# A minibinder on the strand edge of a ribonuclease P protein

An arginine projects from a helix beside an exposed β-strand edge in the ribonuclease P protein component from Bacteria candidate phyla, the target of this 63-residue minibinder. All structures here were modeled, so every effect on binding is a prediction and not a measurement.

Target sequence: MIAKKHRFYGQGGIRYINRKGSTVRGSLFTVRYVPNKRPASYRAAVVVSKKVTKSAPKRNRIRRRLYELMRTEMGARVLGYDIVIIVFSDKLATMPPQELKAHLSEVLAQVGATS

Starting binder: QEEEEELERIREEFDFTAFDENGKEIAQFEGGTLTVPDPESAYFVAFILSFLRELLEEEEEEQ

In silico complex, binder last:
């Protein structure tokens, strides 16, 4: 049983909690998502921490590889959602394409999964 | 004003690109400036920034 807190504001606090959304953890990256109001649309962000690699070319390559997968193959899995992909490994820059697809596909298959 | 300081901290720690289902980039880094081209994109950018702020706080604690 959780006690009600005095910091809990009505709409503002509840929306903040709801806007944390849902999280799907993969071995190399994590996806957070929330429903949007556009069932035929999505928006996505690819975030790479500079702690993952100091090499800007590597970070750009990671973002480009994930951008292309979303654009060409995986975006249909997340229609109706806004998603943020957080990268925790620089292996995504050089991983064989088949492995990259498999990791991303596994995580995105869980977006919007049942309650 | 406080949002600009938080944005600068996020830029110092993260690189990000945001795009829509048509492949259009809807948030960009150039010279430390974040551009949001239309009001509908602003909601998504706010979601990104809110999440990154939480990540900075939570990951430091777990370290």
């Amino acid at each position: 049983m959780i006690a009600k807190k005095h910091r809990f504001y009505g709409q503002g606090g509840i929306r903040y909690i709801n806007r944390k959304g849902s999280t799907v953890r993969g071995s190399l990256f994590t996806v957070r998502y929330v429903p949007n109001k556009r069932p035929a649309s999505y928006r996505a962000a690819v975030v790479v921490s500079k702690k993952v690699t100091k090499s800007a070319p590597k970070r750009n390559r990671i973002r480009r590889r994930l951008y292309e997968l979303m654009r060409t193959e995986m975006g249909a899995r997340v229609l109706g959602y806004d998603i943020v992909i957080i990268v925790f490994s620089d292996k995504l820059a050089t991983m064989p394409p088949q492995e990259l697809k498999a990791h991303l596909s596994e995580v995105l298959a869980q977006v919007g999964a049942t309650s | 004003q406080e949002e600009e300081e938080e944005l600068e901290r996020i830029r110092e720690e993260f690189d990000f690109t945001a795009f829509d289902e048509n492949g259009k980039e809807i948030a960009q880094f150039e010279g430390g400036t974040l551009t949001v081209p239309d009001p509908e994109s602003a909601y998504f950018v706010a979601f990104i920034l809110s999440f990154l702020r939480e990540l900075l706080e939570e990951e430091e604690e777990e370290q």

That arginine, the target's Arg63, began in a salt bridge with binder Asp15. The binder's first strand paired with the target's edge from Ala44 to Val48, while its second helix lay across the face of the sheet.

## The paired strand and its flanks

In trial 1, Phe16Met ranked about the same as the starting design. Methionine kept the phenylalanine's contact with target Val47 and added Ala45, suggesting that a flexible hydrophobic chain could stand in for the ring. Like every substitution that failed to improve the ranking, it was dropped.

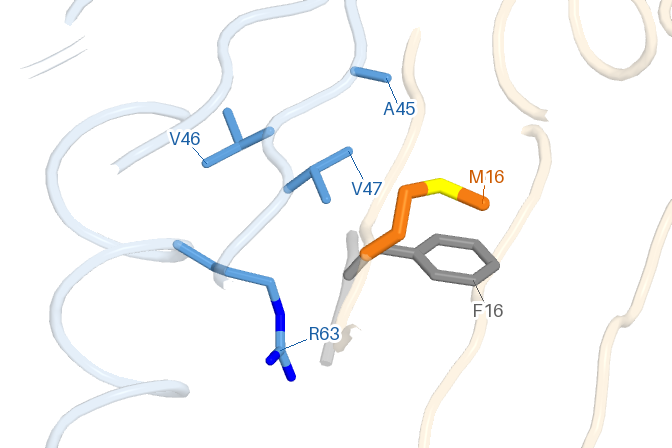
Phe16Met beside target Ala45, Val47 and Arg63, with the old side chain gray, the new one orange and target residues blue. Each close-up shows one of several predicted models, with close polar atoms joined by dashes; only those that persist from model to model count as bonds in the text.

Glu59Met, in trial 2, left the ranking essentially unchanged. Near the end of the second helix, the glutamate had no steady partner, and the methionine's new contact with target Lys51 apparently added little.

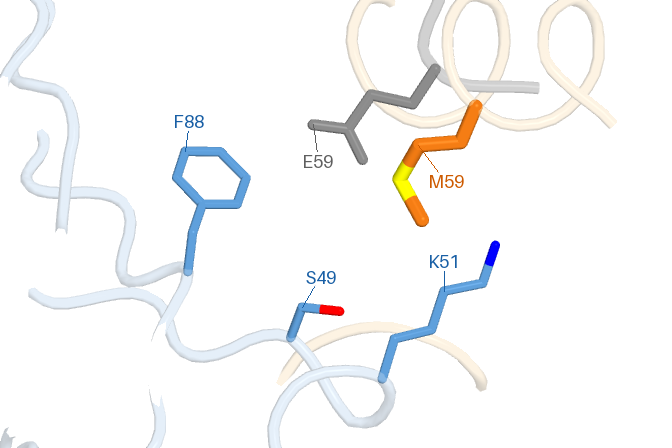
Glu59Met with target Ser49, Lys51 and Phe88.

Trial 3 combined Arg11Leu and Glu30Asp and ranked level with the start. In the first helix, binder residue 11 lost its backbone hydrogen bond to target Lys50, but neighboring Glu12 gained one, perhaps compensating. Neither acid at position 30, in the second strand, engaged the target steadily.

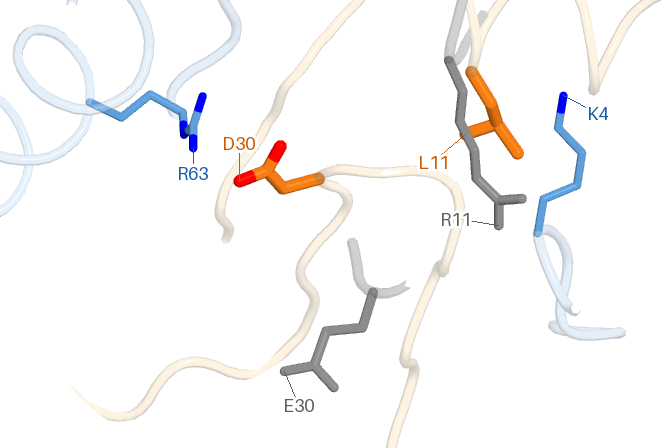
Arg11Leu and Glu30Asp with target Lys4 and Arg63, the old binder superimposed on the new pose.

With Asp15Glu in trial 4, the design ranked better and became the best design so far. Both acids paired with the backbone of target Val48 and formed salt bridges with Arg59 and Arg63. Glutamate also lay against target Lys50, while binder Glu13 gained a salt bridge to Lys51. The extra methylene probably let the same charge fit this basic patch more comfortably.

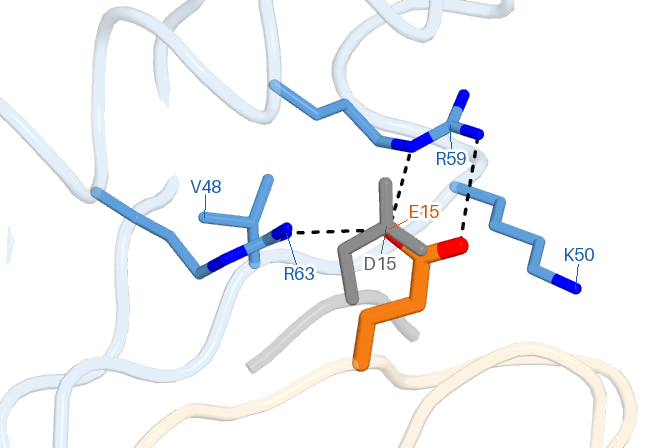
Asp15Glu among target Val48, Lys50, Arg59 and Arg63.

## The sheet face and its rim

Trial 5 introduced Phe47Trp and Phe51Ile in the second helix; it ranked better, and both were carried forward. Tryptophan kept the phenylalanine's contacts with target Arg32, Tyr33, Val34 and Val84, gave up Ile17, and reached Arg19, Asp82 and Ile83. It also hydrogen-bonded to the Arg19 backbone, which a phenyl ring cannot do. The smaller Ile51 retained target Arg32 and Val84 but lost Ile86. The indole looked like a plausible contributor, although the trial could not separate the two substitutions.

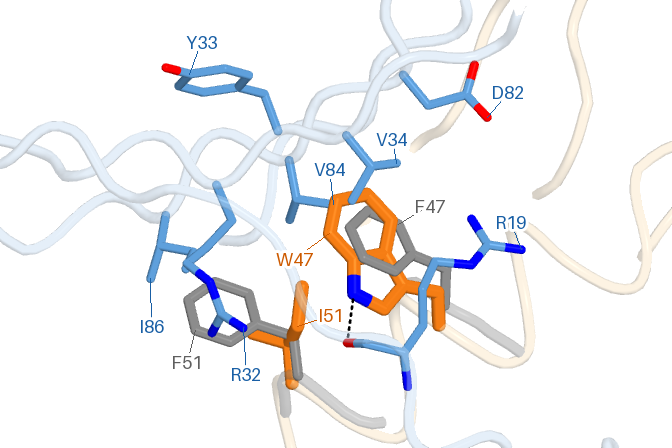
Phe47Trp and Phe51Ile with target Arg19, Arg32, Tyr33, Val34, Asp82, Val84 and Ile86.

Glu12Asp made no appreciable difference to the ranking in trial 6. At the end of the first helix, either acid only grazed target Lys50, so shortening the chain had little to disturb.

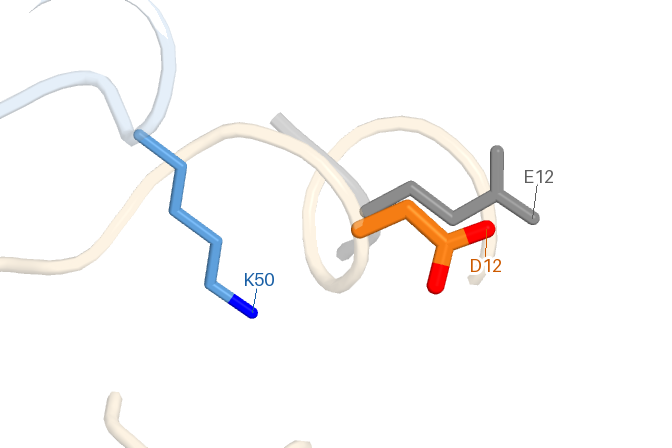
Glu12Asp near target Lys50.

In trial 7, Ser41Glu ranked on a par with the best design so far. This loop residue traded a hydrogen bond to target Arg43 for a salt bridge and packing against it. Water may have offset much of the benefit of the charge pair.

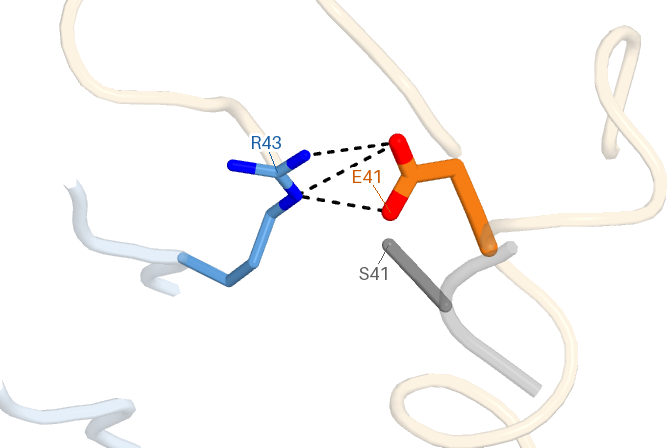
Ser41Glu beside target Arg43.

## The strand's side chains and the target's N-terminal segment

Trial 8, Phe14Tyr with Phe16Lys, ranked far worse. The phenylalanines had rested on target Ser49 and Val47, respectively. Tyr14 found no steady contact, Lys16 only brushed target Asn60 and Arg63, and binder Glu15 lost its packing on Lys50. Since methionine had been tolerated at position 16, replacing a hydrophobic chain with a positive charge near an arginine was a likely cause, but the tyrosine could have shared the blame.

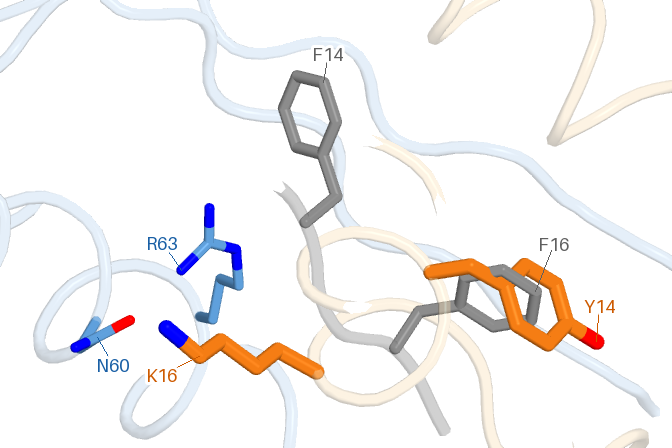
Phe14Tyr and Phe16Lys with target Asn60 and Arg63, the old binder superimposed on the new pose.

Pro37Tyr and Ala46Leu together ranked better in trial 9, giving a new best design so far. Loop position 37 had no steady target contact before or after. In the second helix, leucine kept the alanine's contact with target Ile17 and extended to Phe8, which binder Leu34 now touched too. Binder Glu3 and Pro39 also met target Ile14 and His6, respectively. Broader coverage of this N-terminal segment may have helped, though neither substitution was tested alone.

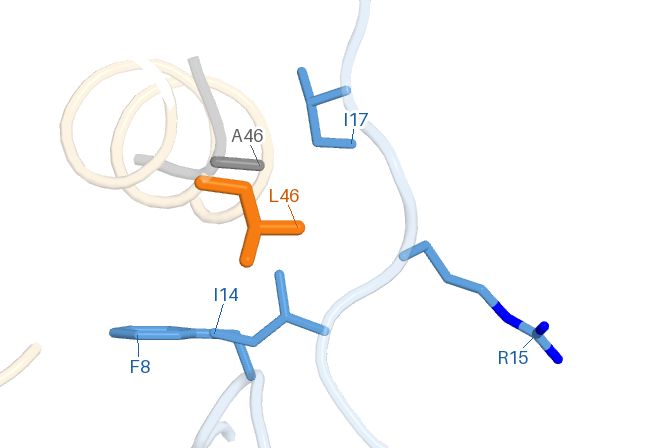
Ala46Leu with target Phe8, Ile14, Arg15 and Ile17.

## The ends of the interface and the second helix

Trial 10 paired Glu21Ser with Glu59Met, and the ranking held steady. In the loop after the first strand, serine lost a hydrogen bond to target Ser41 but preserved the backbone pairing with Tyr42, which needs no particular side chain. Binder Glu59 had by then formed a salt bridge with target Lys51, and methionine replaced it with packing at no evident cost.

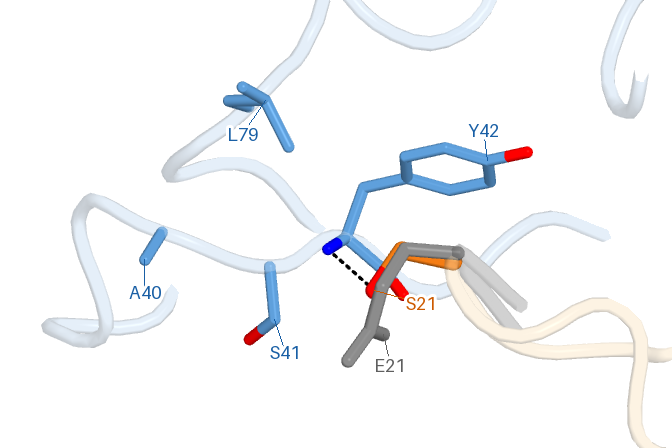
Glu21Ser with target Ala40, Ser41, Tyr42 and Leu79.

For Trp47Met with Glu61Ala, trial 11 returned about the same ranking. Methionine kept only target Val34 from the tryptophan's broad footprint and lost the hydrogen bond to Arg19, while binder position 61 had no steady contact in either form. The contacts did not explain this tolerance, which argued against tryptophan being essential.

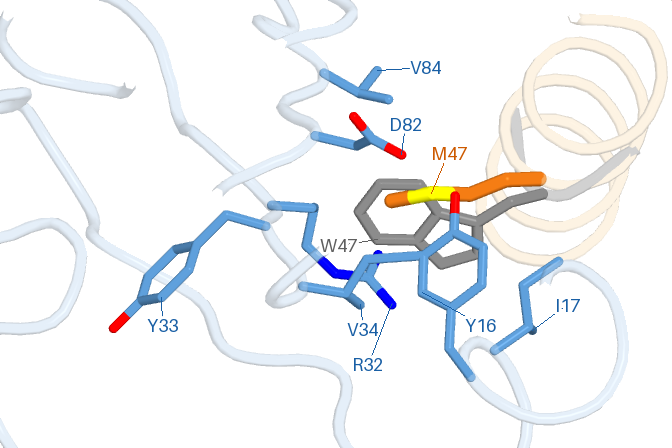
Trp47Met with target Tyr16, Ile17, Arg32, Tyr33, Val34, Asp82 and Val84.

Tyr43Asp and Leu46Ala, in trial 12, also ranked alongside the best design so far. Binder residue 43 exchanged packing on target Arg19 for a salt bridge with target Arg43. Ala46 lost target Phe8 but lay against Arg15, Tyr16 and Ile17, with a backbone hydrogen bond to Ile17. The target's loop seemed able to accommodate either size of side chain, so leucine could not be assumed to explain the gain in trial 9.

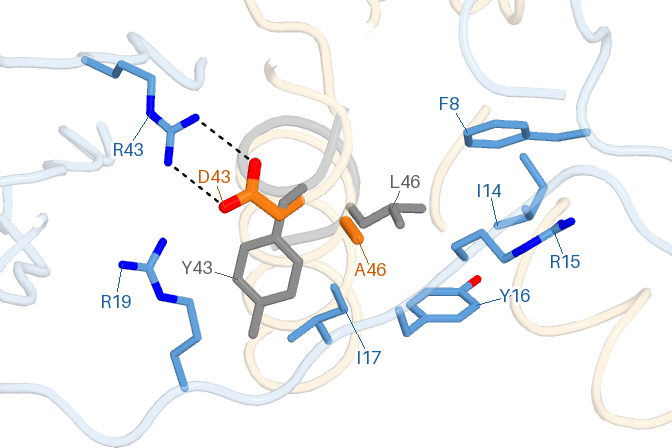
Tyr43Asp and Leu46Ala with target Phe8, Ile14, Arg15, Tyr16, Ile17, Arg19 and Arg43.

Trial 13 made the reversions Glu15Asp and Trp47Phe and ranked worse. Aspartate kept both arginine salt bridges but no longer packed against target Lys50 or Arg59. Phenylalanine touched only target Val34 and Val84, without the hydrogen bond to Arg19. Given trials 4 and 11, shortening the acid was the better-supported explanation, although the smaller ring may have contributed.

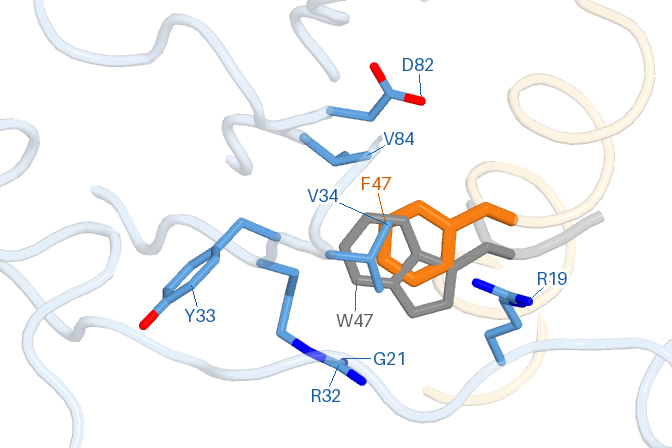
Trp47Phe with target Arg19, Arg32, Tyr33, Val34, Asp82 and Val84.

The design carrying Leu34Gln and Phe44Asp ranked far worse in trial 14. In the third strand, glutamine still touched target Phe8, as leucine had. Binder Phe44, however, had covered target Arg43 to Ala45 and Asp82 to Val84. Aspartate kept only Arg43, forming a salt bridge, and brought its negative charge close to Asp82. Lost hydrophobic packing and charge repulsion probably outweighed that bridge, though a cost from the glutamine could not be excluded.

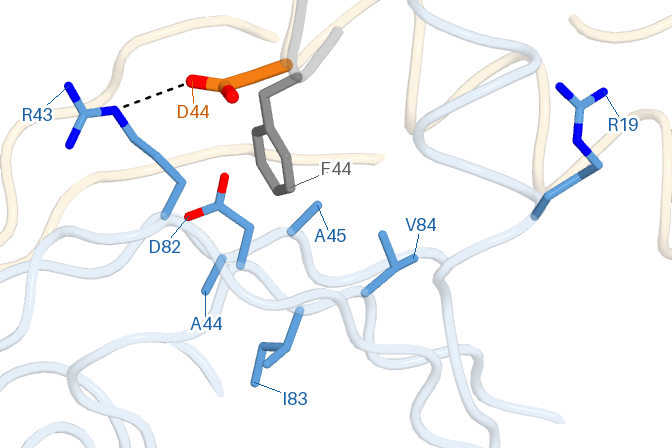
Phe44Asp with target Arg43, Ala44, Ala45, Asp82, Ile83 and Val84.

## The periphery around the N-terminal segment

Val36Ile scarcely moved the ranking in trial 15. This third-strand residue lost its contact with target Phe8 despite growing larger, suggesting that the contact was dispensable.

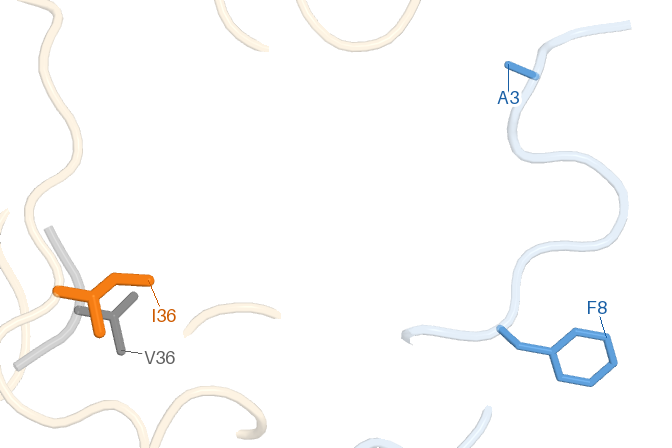
Val36Ile with target Ala3 and Phe8.

In trial 16, Glu3Arg with Glu54Asp ranked about the same. The first-helix arginine lost the glutamate's contacts with target Gly13 and Ile14, and the shorter acid in the second helix no longer bridged to target Arg32. Neither interaction appeared to carry much weight.

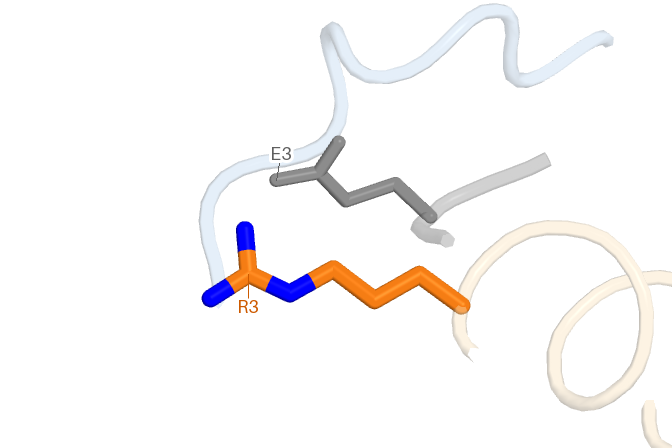
Glu3Arg, with the old binder superimposed on the new pose and no target residue close enough to be drawn.

Arg53Met produced no real change in ranking in trial 17. The second-helix arginine had only skimmed target Tyr16, whereas methionine settled against Ile14 and Arg15. Binder Glu3, Leu7 and Pro39 lost contacts with the same segment, possibly cancelling any gain.

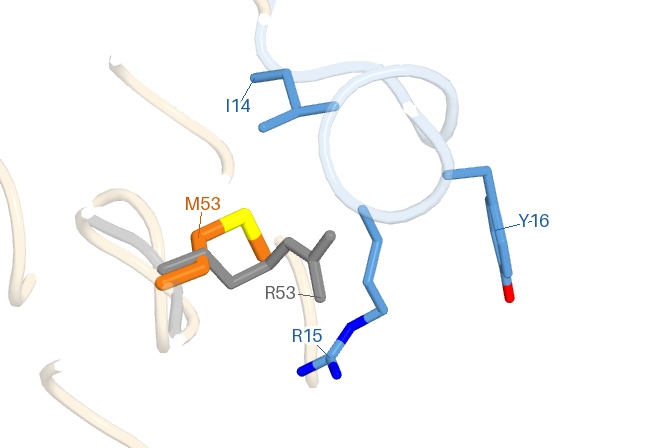
Arg53Met with target Ile14, Arg15 and Tyr16.

## What the target wants from a binder

The best design overall came from trial 9 and carried Asp15Glu, Pro37Tyr, Ala46Leu, Phe47Trp and Phe51Ile. It ranked far better than the start, and its interface was predicted with confidence.

Final binder: QEEEEELERIREEFEFTAFDENGKEIAQFEGGTLTVYDPESAYFVLWILSILRELLEEEEEEQ

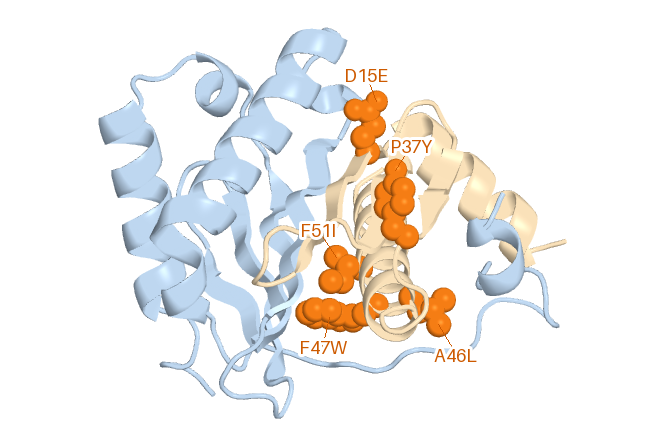
The final complex, with the target pale blue, the binder pale orange and side chains that differ from the start shown as orange spheres.

The predictions favored a binder that paired its backbone with the target's exposed strand and covered the adjoining sheet with hydrophobic side chains. The clearest preference was for glutamate over aspartate at binder position 15, facing target Lys50, Arg59 and Arg63. Binder Phe19, against target Tyr42, Tyr67 and Met70, was part of this arrangement but was never varied.

The models also favored a hydrophobic residue at binder position 16, over target Val47, and retaining Phe14 and Phe44, though the evidence for keeping these came from paired substitutions. Trp47 with Ile51 suited the sheet face, with methionine tolerated at 47, and Tyr37 with Leu46 helped as a pair. Extra salt bridges or packing at the rim brought little predicted benefit. The changes to avoid were those that put charge in place of hydrophobic packing, especially a lysine near target Arg63 or an aspartate beside target Asp82.